User: A histidine on an exposed helix marks this site on UPF0102 protein A3842_02455 from Paenibacillus, and the binder is an 81-residue minibinder.

Target: MSEVSSEEPYTRKQKGADGEKAAQQYLTAQGYRIIECNWRCRSGELDIIAEYGEVLVFIEVRSRSGSPLQGTPEESVDERKIRQVRATAQVYMHMKNAYERRVSFDVITVMLNEGRSIASLHHIREAF

Starting binder: MIDFDEFRRERGPSADPKGIVRFLLNFADEMPDPTPESVREFERAYEYAMERVRDPRLRRFLRRVRRELRAEARRFARLRR

The two are predicted to dock like this:
């Protein structure tokens, strides 16, 4: 008996971590090779960097929980986030001498249950 | 507003080709949201880099960087309306 169970709220940080773990497991099962997770530089952060064949894939992970009655449109465009991710990816490519690699920018949306299980996962290839 | 001449004097790269590439990336990162003026300054930084970098791989990468920035500028112009 190593731990006392407690009734902790499912925090935003925990949801992010669970979503990213689910995305990594999904990608591995789909044949991706995960290179980096949570890579940072001055320009920003990259959630998951993976390879699929000859393509270098940058994956943005979005975690959500709660009712499907959420009014957040999936089609909302966040140009500043897109700019940040693309700029950060170019810094990554420079640092790794990956100048000629074909690239893809994907989104994985993970829906989480209150019990911290995965309700669903949606992978949008070449999302931006 | 970033002035290319001022930025180069303060933050200028070594003569190393990879250093020149990083210089352009840093300039782009420190740009504000694209305006006609900031895009003009970026183009000056881009021409500076292209005049000094000979490696075809790096030149193709610099062209990709420029293409990305110009596409962003077009999107920002559309959103302002």
């Amino acid at each position: 008996m190593s731990e006392v169970s407690s009734e902790e709220p499912y925090t935003r940080k925990q949801k992010g971590a669970d979503g990213e773990k689910a995305a990594q497991q999904y990608l591995t099962a789909q044949g991706y090779r995960i290179i980096e997770c949570n890579w940072r530089c001055r320009s920003g952060e990259l959630d998951i960097i993976a390879e699929y064949g000859e393509v270098l894939v940058f994956i943005e992970v979005r975690s959500r929980s709660g009712s499907p009655l959420q009014g957040t449109p999936e089609e909302s465009v966040d140009e500043r986030k897109i700019r940040q991710v693309r700029a950060t990816a170019q810094v990554y490519m420079h640092m790794k001498n990956a100048y000629e690699r074909r690239v893809s920018f994907d989104v994985i949306t993970v829906m989480l249950n209150e019990g911290r299980s995965i309700a669903s996962l949606h992978h949008i290839r070449e999302a931006f | 507003m970033i002035d290319f001449d001022e930025f180069r004097r303060e933050r200028g790269p070594s003569a190393d080709p990879k250093g020149i590439v990083r210089f352009l990336l840093n300039f782009a990162d420190e740009m504000p949201d694209p305006t006609p003026e900031s895009v003009r300054e970026f183009e000056r930084a881009y021409e500076y880099a292209m005049e000094r970098v000979r490696d075809p791989r790096l030149r193709r990468f610099l062209r990709r960087v420029r293409r990305e920035l110009r596409a962003e500028a077009r999107r920002f112009a559309r959103l302002r309306r």

How do the two meet?

Model: The binder's second helix lies against that histidine, His94. The following loop reaches target Arg83, and the fourth helix runs from target Glu100 past Gln90 to Glu79. All structures and effects here are computed rather than measured, with outcomes drawn from comparing predicted interfaces. Each trial is judged against the parent sequence, the best design so far.

User: What happens with L25D and R57K?

Model: The pair ranks worse. In the parent sequence, binder Leu25 rests against target Gln90 and His94, while binder Arg57 pairs with Glu100 and hydrogen bonds to the Asn97 backbone. The variant has no reliable placement. Burying aspartate's charge is probably costly, and lysine offers fewer hydrogen bonds than arginine, but either edit could be responsible.

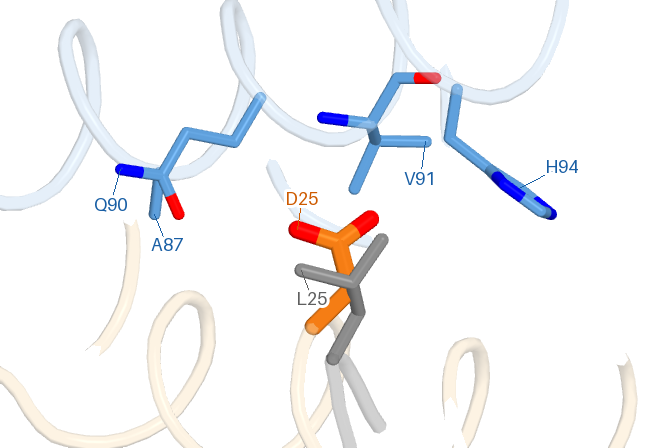
L25D laid onto the parent's pose, with the old side chain gray, the new one orange, and target Gln90, Val91 and His94 blue. In every panel, a dashed line is a polar contact in that particular model; only those that persist from model to model count as bonds in the text.

User: And P32W with D33Y, in the loop?

Model: Predicted binding is weaker. Binder Pro32 holds target Arg83 through a backbone hydrogen bond, and Asp33 adds a salt bridge. With both turned aromatic, the pose becomes uncertain, perhaps because the loop loses proline's rigidity along with a negative charge.

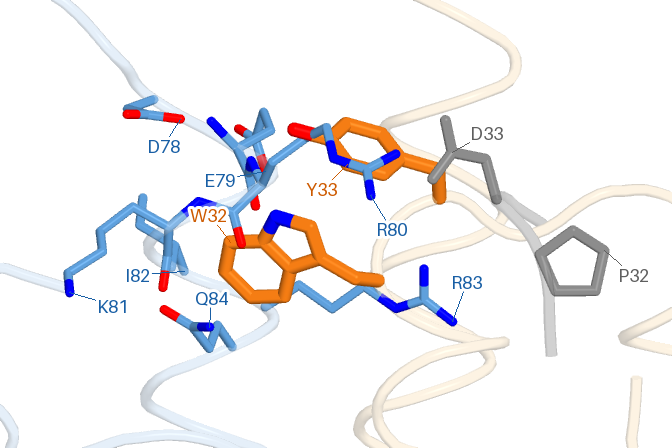
P32W and D33Y laid onto the parent's pose near target Glu79, Arg80 and Arg83.

User: How about R22M and E68Q?

Model: This ranks far better and becomes the parent sequence. Binder Met22 lies against target His94, as the arginine did, and Gln68 replaces a salt bridge to target Arg86 with packing. Elsewhere, binder Pro34 gains contact with Arg83, and binder Arg64 hydrogen bonds to the Tyr99 backbone. Uncharged, flexible methionine may suit the histidine ring better, though neither edit is tested alone.

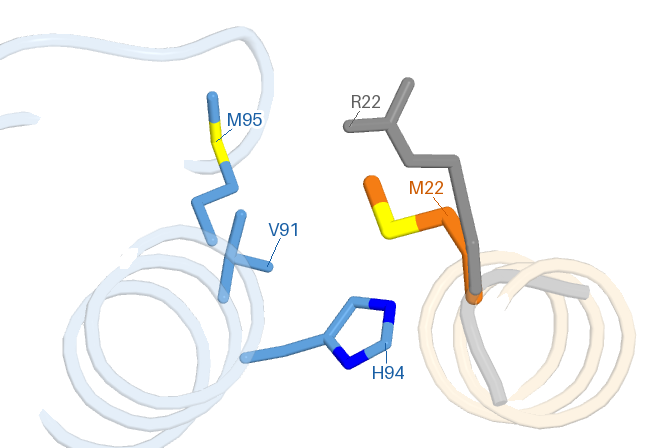
R22M beside target Val91, His94 and Met95.

User: What do P34F and Q68D do?

Model: They rank far worse. Binder Pro34 and Gln68 lean on target Arg83 and Arg86 respectively, and the variant cannot be placed with confidence. Phenylalanine may be too bulky for the loop, while aspartate is shorter than glutamine and less suited to a helix.

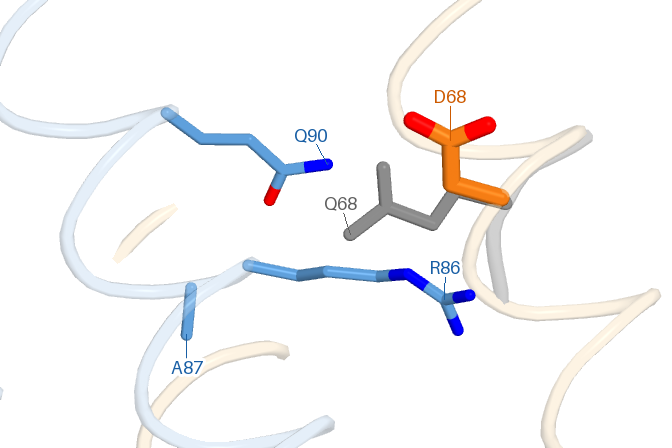
Q68D laid onto the parent's pose near target Arg86, Ala87 and Gln90.

User: And Q68Y alone?

Model: Predicted binding is much weaker. The glutamine's packing against target Arg86 gives way to an uncertain pose, this time through a single edit. A rigid aromatic ring probably does not fit where the slimmer side chain does.

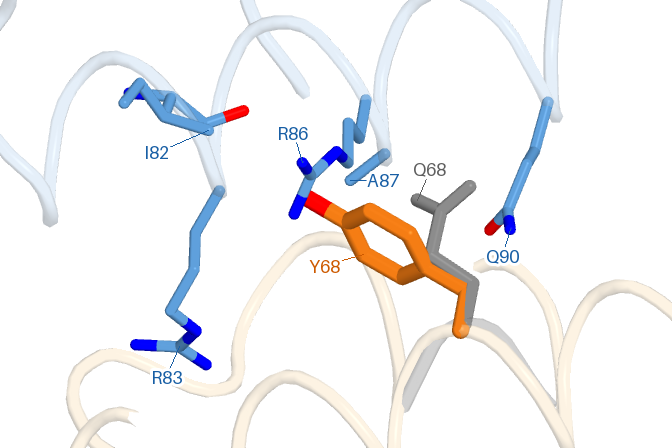
Q68Y laid onto the parent's pose near target Arg83, Arg86 and Gln90.

User: What about A28V, in the second helix?

Model: It ranks far worse. Binder Ala28 has no steady target contact, whereas Val28 makes a backbone hydrogen bond to target Arg83, and binder Gln68 gains one to Gln90. However, binder Pro34 leaves Arg83, and binder Arg64 loses its bond to Tyr99. The branched valine may shift how the binder sits, costing more than the new bonds return.

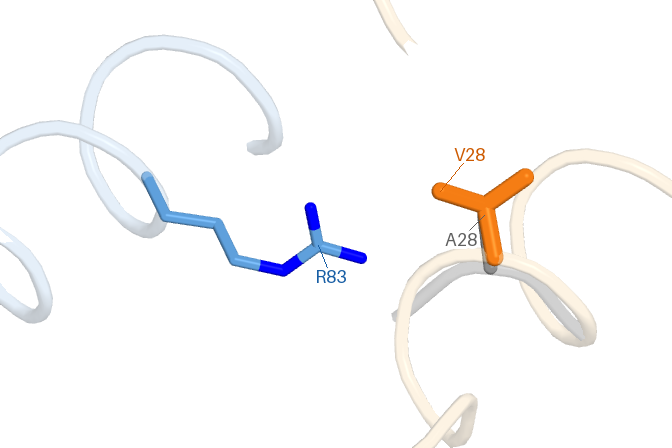
A28V beside target Arg83.

User: How does R75F fare?

Model: It ranks far below the parent sequence. Arg75, late in the binder's fourth helix, lies against target Glu79 and forms a salt bridge with it. Phenylalanine cannot pair with that charge, which may be why no dependable pose emerges.

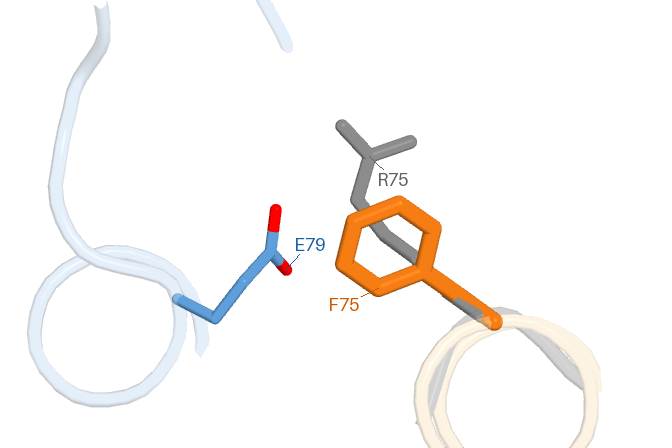
R75F laid onto the parent's pose near target Glu79.

User: What comes of R57H with F61N?

Model: Predicted binding is far weaker, with no clear docking position. Binder Arg57 rests on target Glu100, and Phe61 spans target Gln90, Met93 and Tyr99. A small, polar asparagine is unlikely to cover that patch as the ring does, although shortening residue 57 may contribute too.

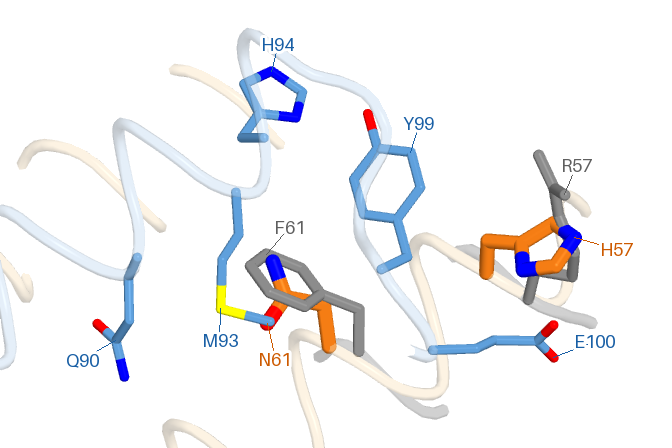
F61N and R57H laid onto the parent's pose near target Met93, Tyr99 and Glu100.

User: And L25F with D33E?

Model: That ranks far worse, and its placement is unreliable. In the parent sequence, Leu25 fits against target Gln90, Val91 and His94, while Asp33 bridges to target Arg80 and Arg83. Both edits keep the general chemistry but add size, suggesting a problem of shape at one position or both.

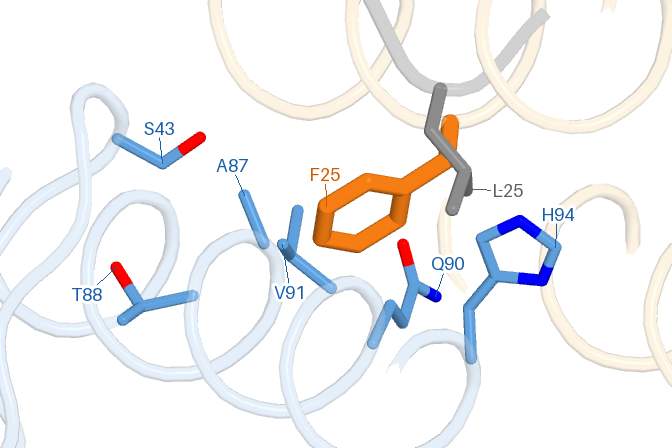
L25F laid onto the parent's pose near target Gln90, Val91 and His94.

User: What about P34L and L79R?

Model: Predicted binding is stronger, and both edits carry forward. Binder Leu34 keeps proline's contact with target Arg83. Binder Arg79 lies against target Glu79, as leucine did, and adds a salt bridge. The backbone of binder Ala28 also bonds to Arg83. Charge pairing and a more adaptable loop are both plausible contributors, but the trial does not separate them.

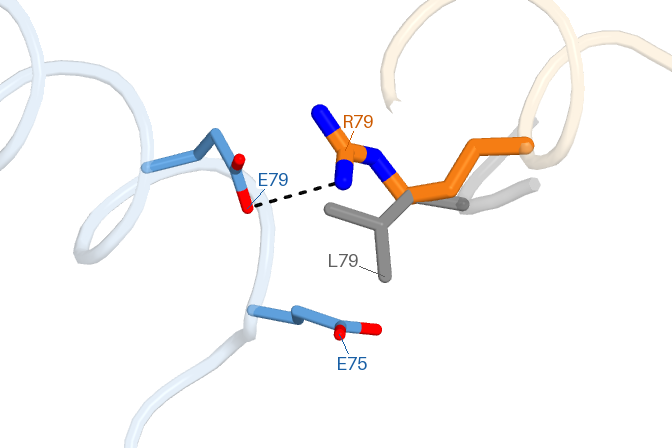
L79R beside target Glu75 and Glu79.

User: How do F61V and Q68D compare with that?

Model: They rank far worse, leaving the pose unresolved. Valine probably cannot reach across target Gln90, Met93 and Tyr99 as binder Phe61 does. Aspartate complements target Arg86 in charge but may be too short to reproduce the packing of binder Gln68.

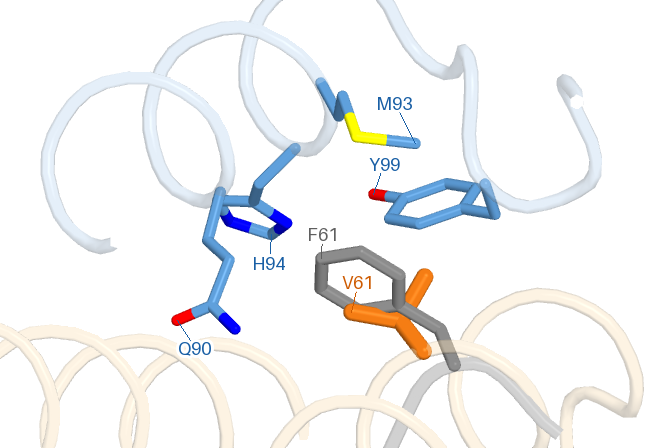
F61V laid onto the parent's pose near target Gln90, Met93 and Tyr99.

User: What happens with V65A and R75Y?

Model: Expected binding is much weaker, without a trustworthy pose. Binder Val65 touches target Gln90, and alanine may leave a gap there. In this parent sequence Arg75 sits near the like charge of target Arg86, yet any relief from removing it is evidently outweighed.

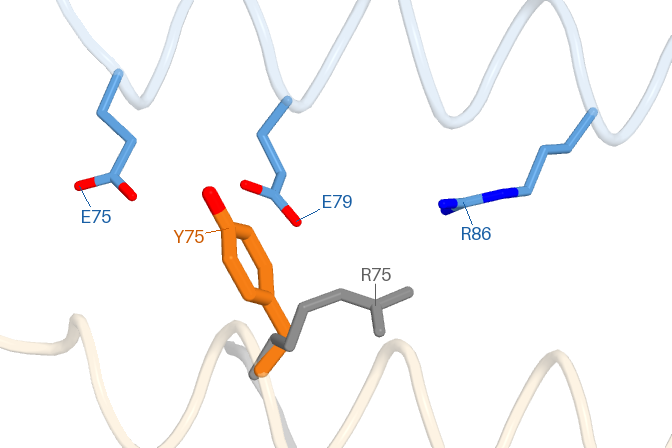
R75Y laid onto the parent's pose near target Glu75, Glu79 and Arg86.

User: And D29I, in the second helix?

Model: It ranks better and joins the parent sequence. Binder Asp29 touches target Ser43 and hydrogen bonds to it. Isoleucine gives up that bond, keeps the contact and also reaches target Ala87, while binder Arg57 stops resting on Glu100. Wider nonpolar contact, or removal of a partly buried charge, may explain the gain.

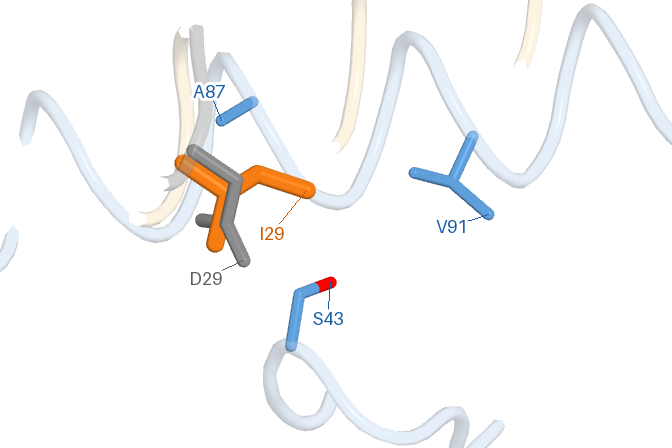
D29I beside target Ser43, Ala87 and Val91.

User: How about K18A with L25F?

Model: The pair ranks far worse and has no convincing placement. Binder Lys18 lies along target His94, makes a backbone hydrogen bond with it and also bonds to Asn97. Alanine lacks that reach. Phenylalanine may crowd target Gln90, Val91 and His94 where Leu25 fits, though again it comes with another edit.

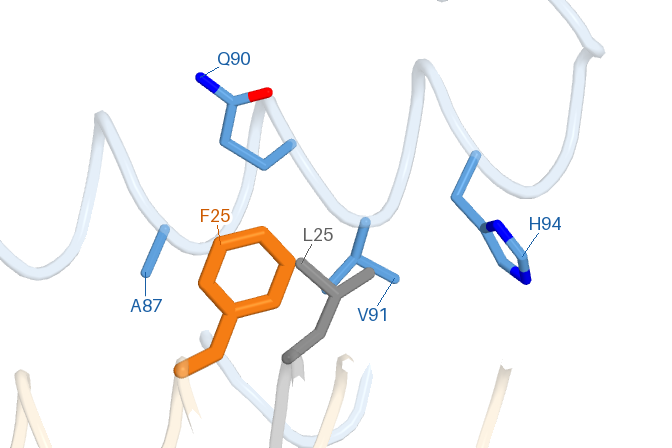
L25F beside target Gln90, Val91 and His94.

User: What do L25N and Q68Y give?

Model: Much weaker predicted binding, with the pose in doubt. Asparagine puts a polar amide where binder Leu25 covers target Val91 and its neighbours, and tyrosine replaces the glutamine against target Arg86. Q68Y already ranks far worse alone, so this says little about asparagine itself.

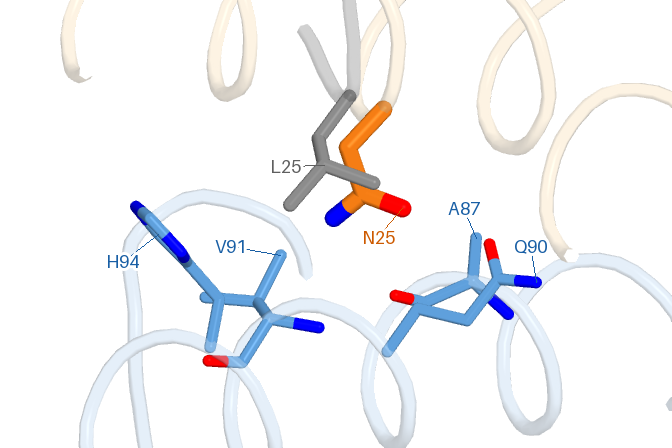
L25N laid onto the parent's pose near target Gln90, Val91 and His94.

User: And V65H?

Model: It ranks far worse. Binder Val65 sits against target Gln90, which histidine only grazes. Binder Gln68 also leaves target Arg86 and hydrogen bonds to Gln90. The larger, more polar ring seems to disturb the local packing, and the extra bond does not compensate.

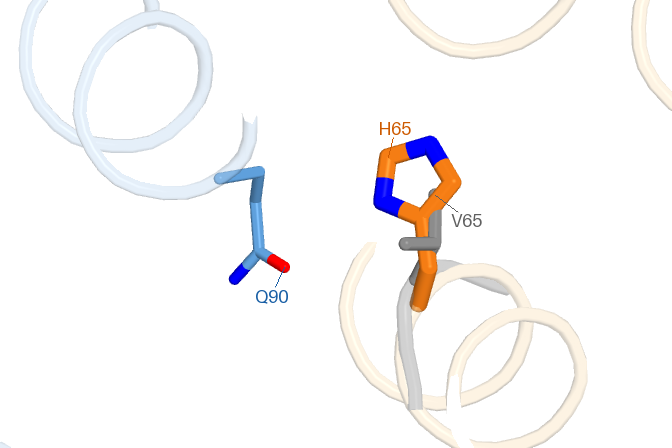
V65H beside target Gln90.

User: What about I29T with R75Q?

Model: The ranking is essentially unchanged, so the parent sequence stays. Binder Thr29 touches target Ser43 and Ala87 just as isoleucine does, plausibly because both are neutral and similarly branched. Gln75 removes the like charge near target Arg86 but makes no steady contact, and binder Met22 gains contact with Met95. The edits could each be harmless or could offset one another.

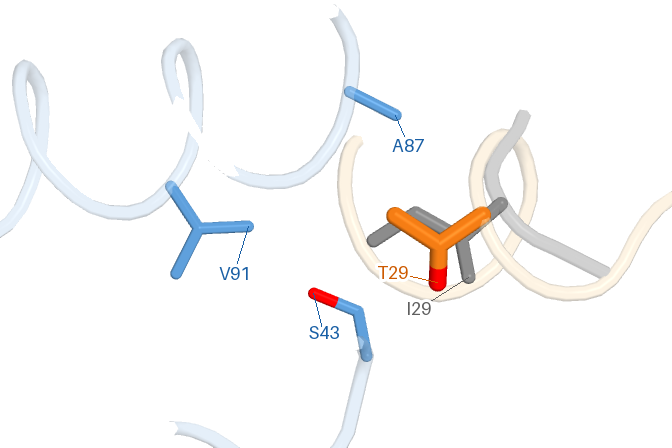
I29T beside target Ser43, Ala87 and Val91.

User: Which design ranks best overall?

Model: The one carrying R22M, D29I, P34L, E68Q and L79R. It ranks far better than the start, and its interface is confidently predicted.

Final binder: MIDFDEFRRERGPSADPKGIVMFLLNFAIEMPDLTPESVREFERAYEYAMERVRDPRLRRFLRRVRRQLRAEARRFARRRR

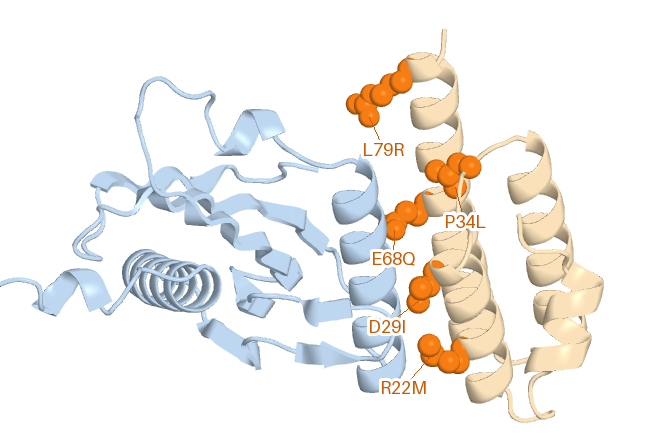
The final complex, with the target pale blue, the binder pale orange and side chains that differ from the start as orange spheres.

User: So what does this target want from a binder?

Model: The predictions favor closely fitted, mostly nonpolar side chains along the target helix bearing Gln90 and His94. On the binder, that means Val21, Met22 and Leu25 around the histidine, aromatic Phe61 across target Met93 and Tyr99, and compact Val65 on Gln90. Binder position 29 suits a neutral, branched residue against target Ser43 and Ala87, and position 68 suits glutamine against Arg86. Single edits support the choices at 29, 65 and 68, while the evidence at 22, 25 and 61 comes from pairs, and Val21 is untested.

Around that centre, the favored design keeps polar partners: binder Lys18 with target Asn97, Arg60 with target Glu100, Arg64 with the target backbone, and Arg79 with target Glu79. Target Arg83 is held by the binder's backbone at Ala28 and Met31, with Leu34 alongside.

The predictions argue against valine at binder position 28, histidine at 65, tyrosine at 68 and aromatic rings at 75. Variants that replace Leu25, shrink Phe61 or put aspartate at 68 also rank worse. An added hydrogen bond or a matching charge appears to be worth little if the surrounding packing suffers.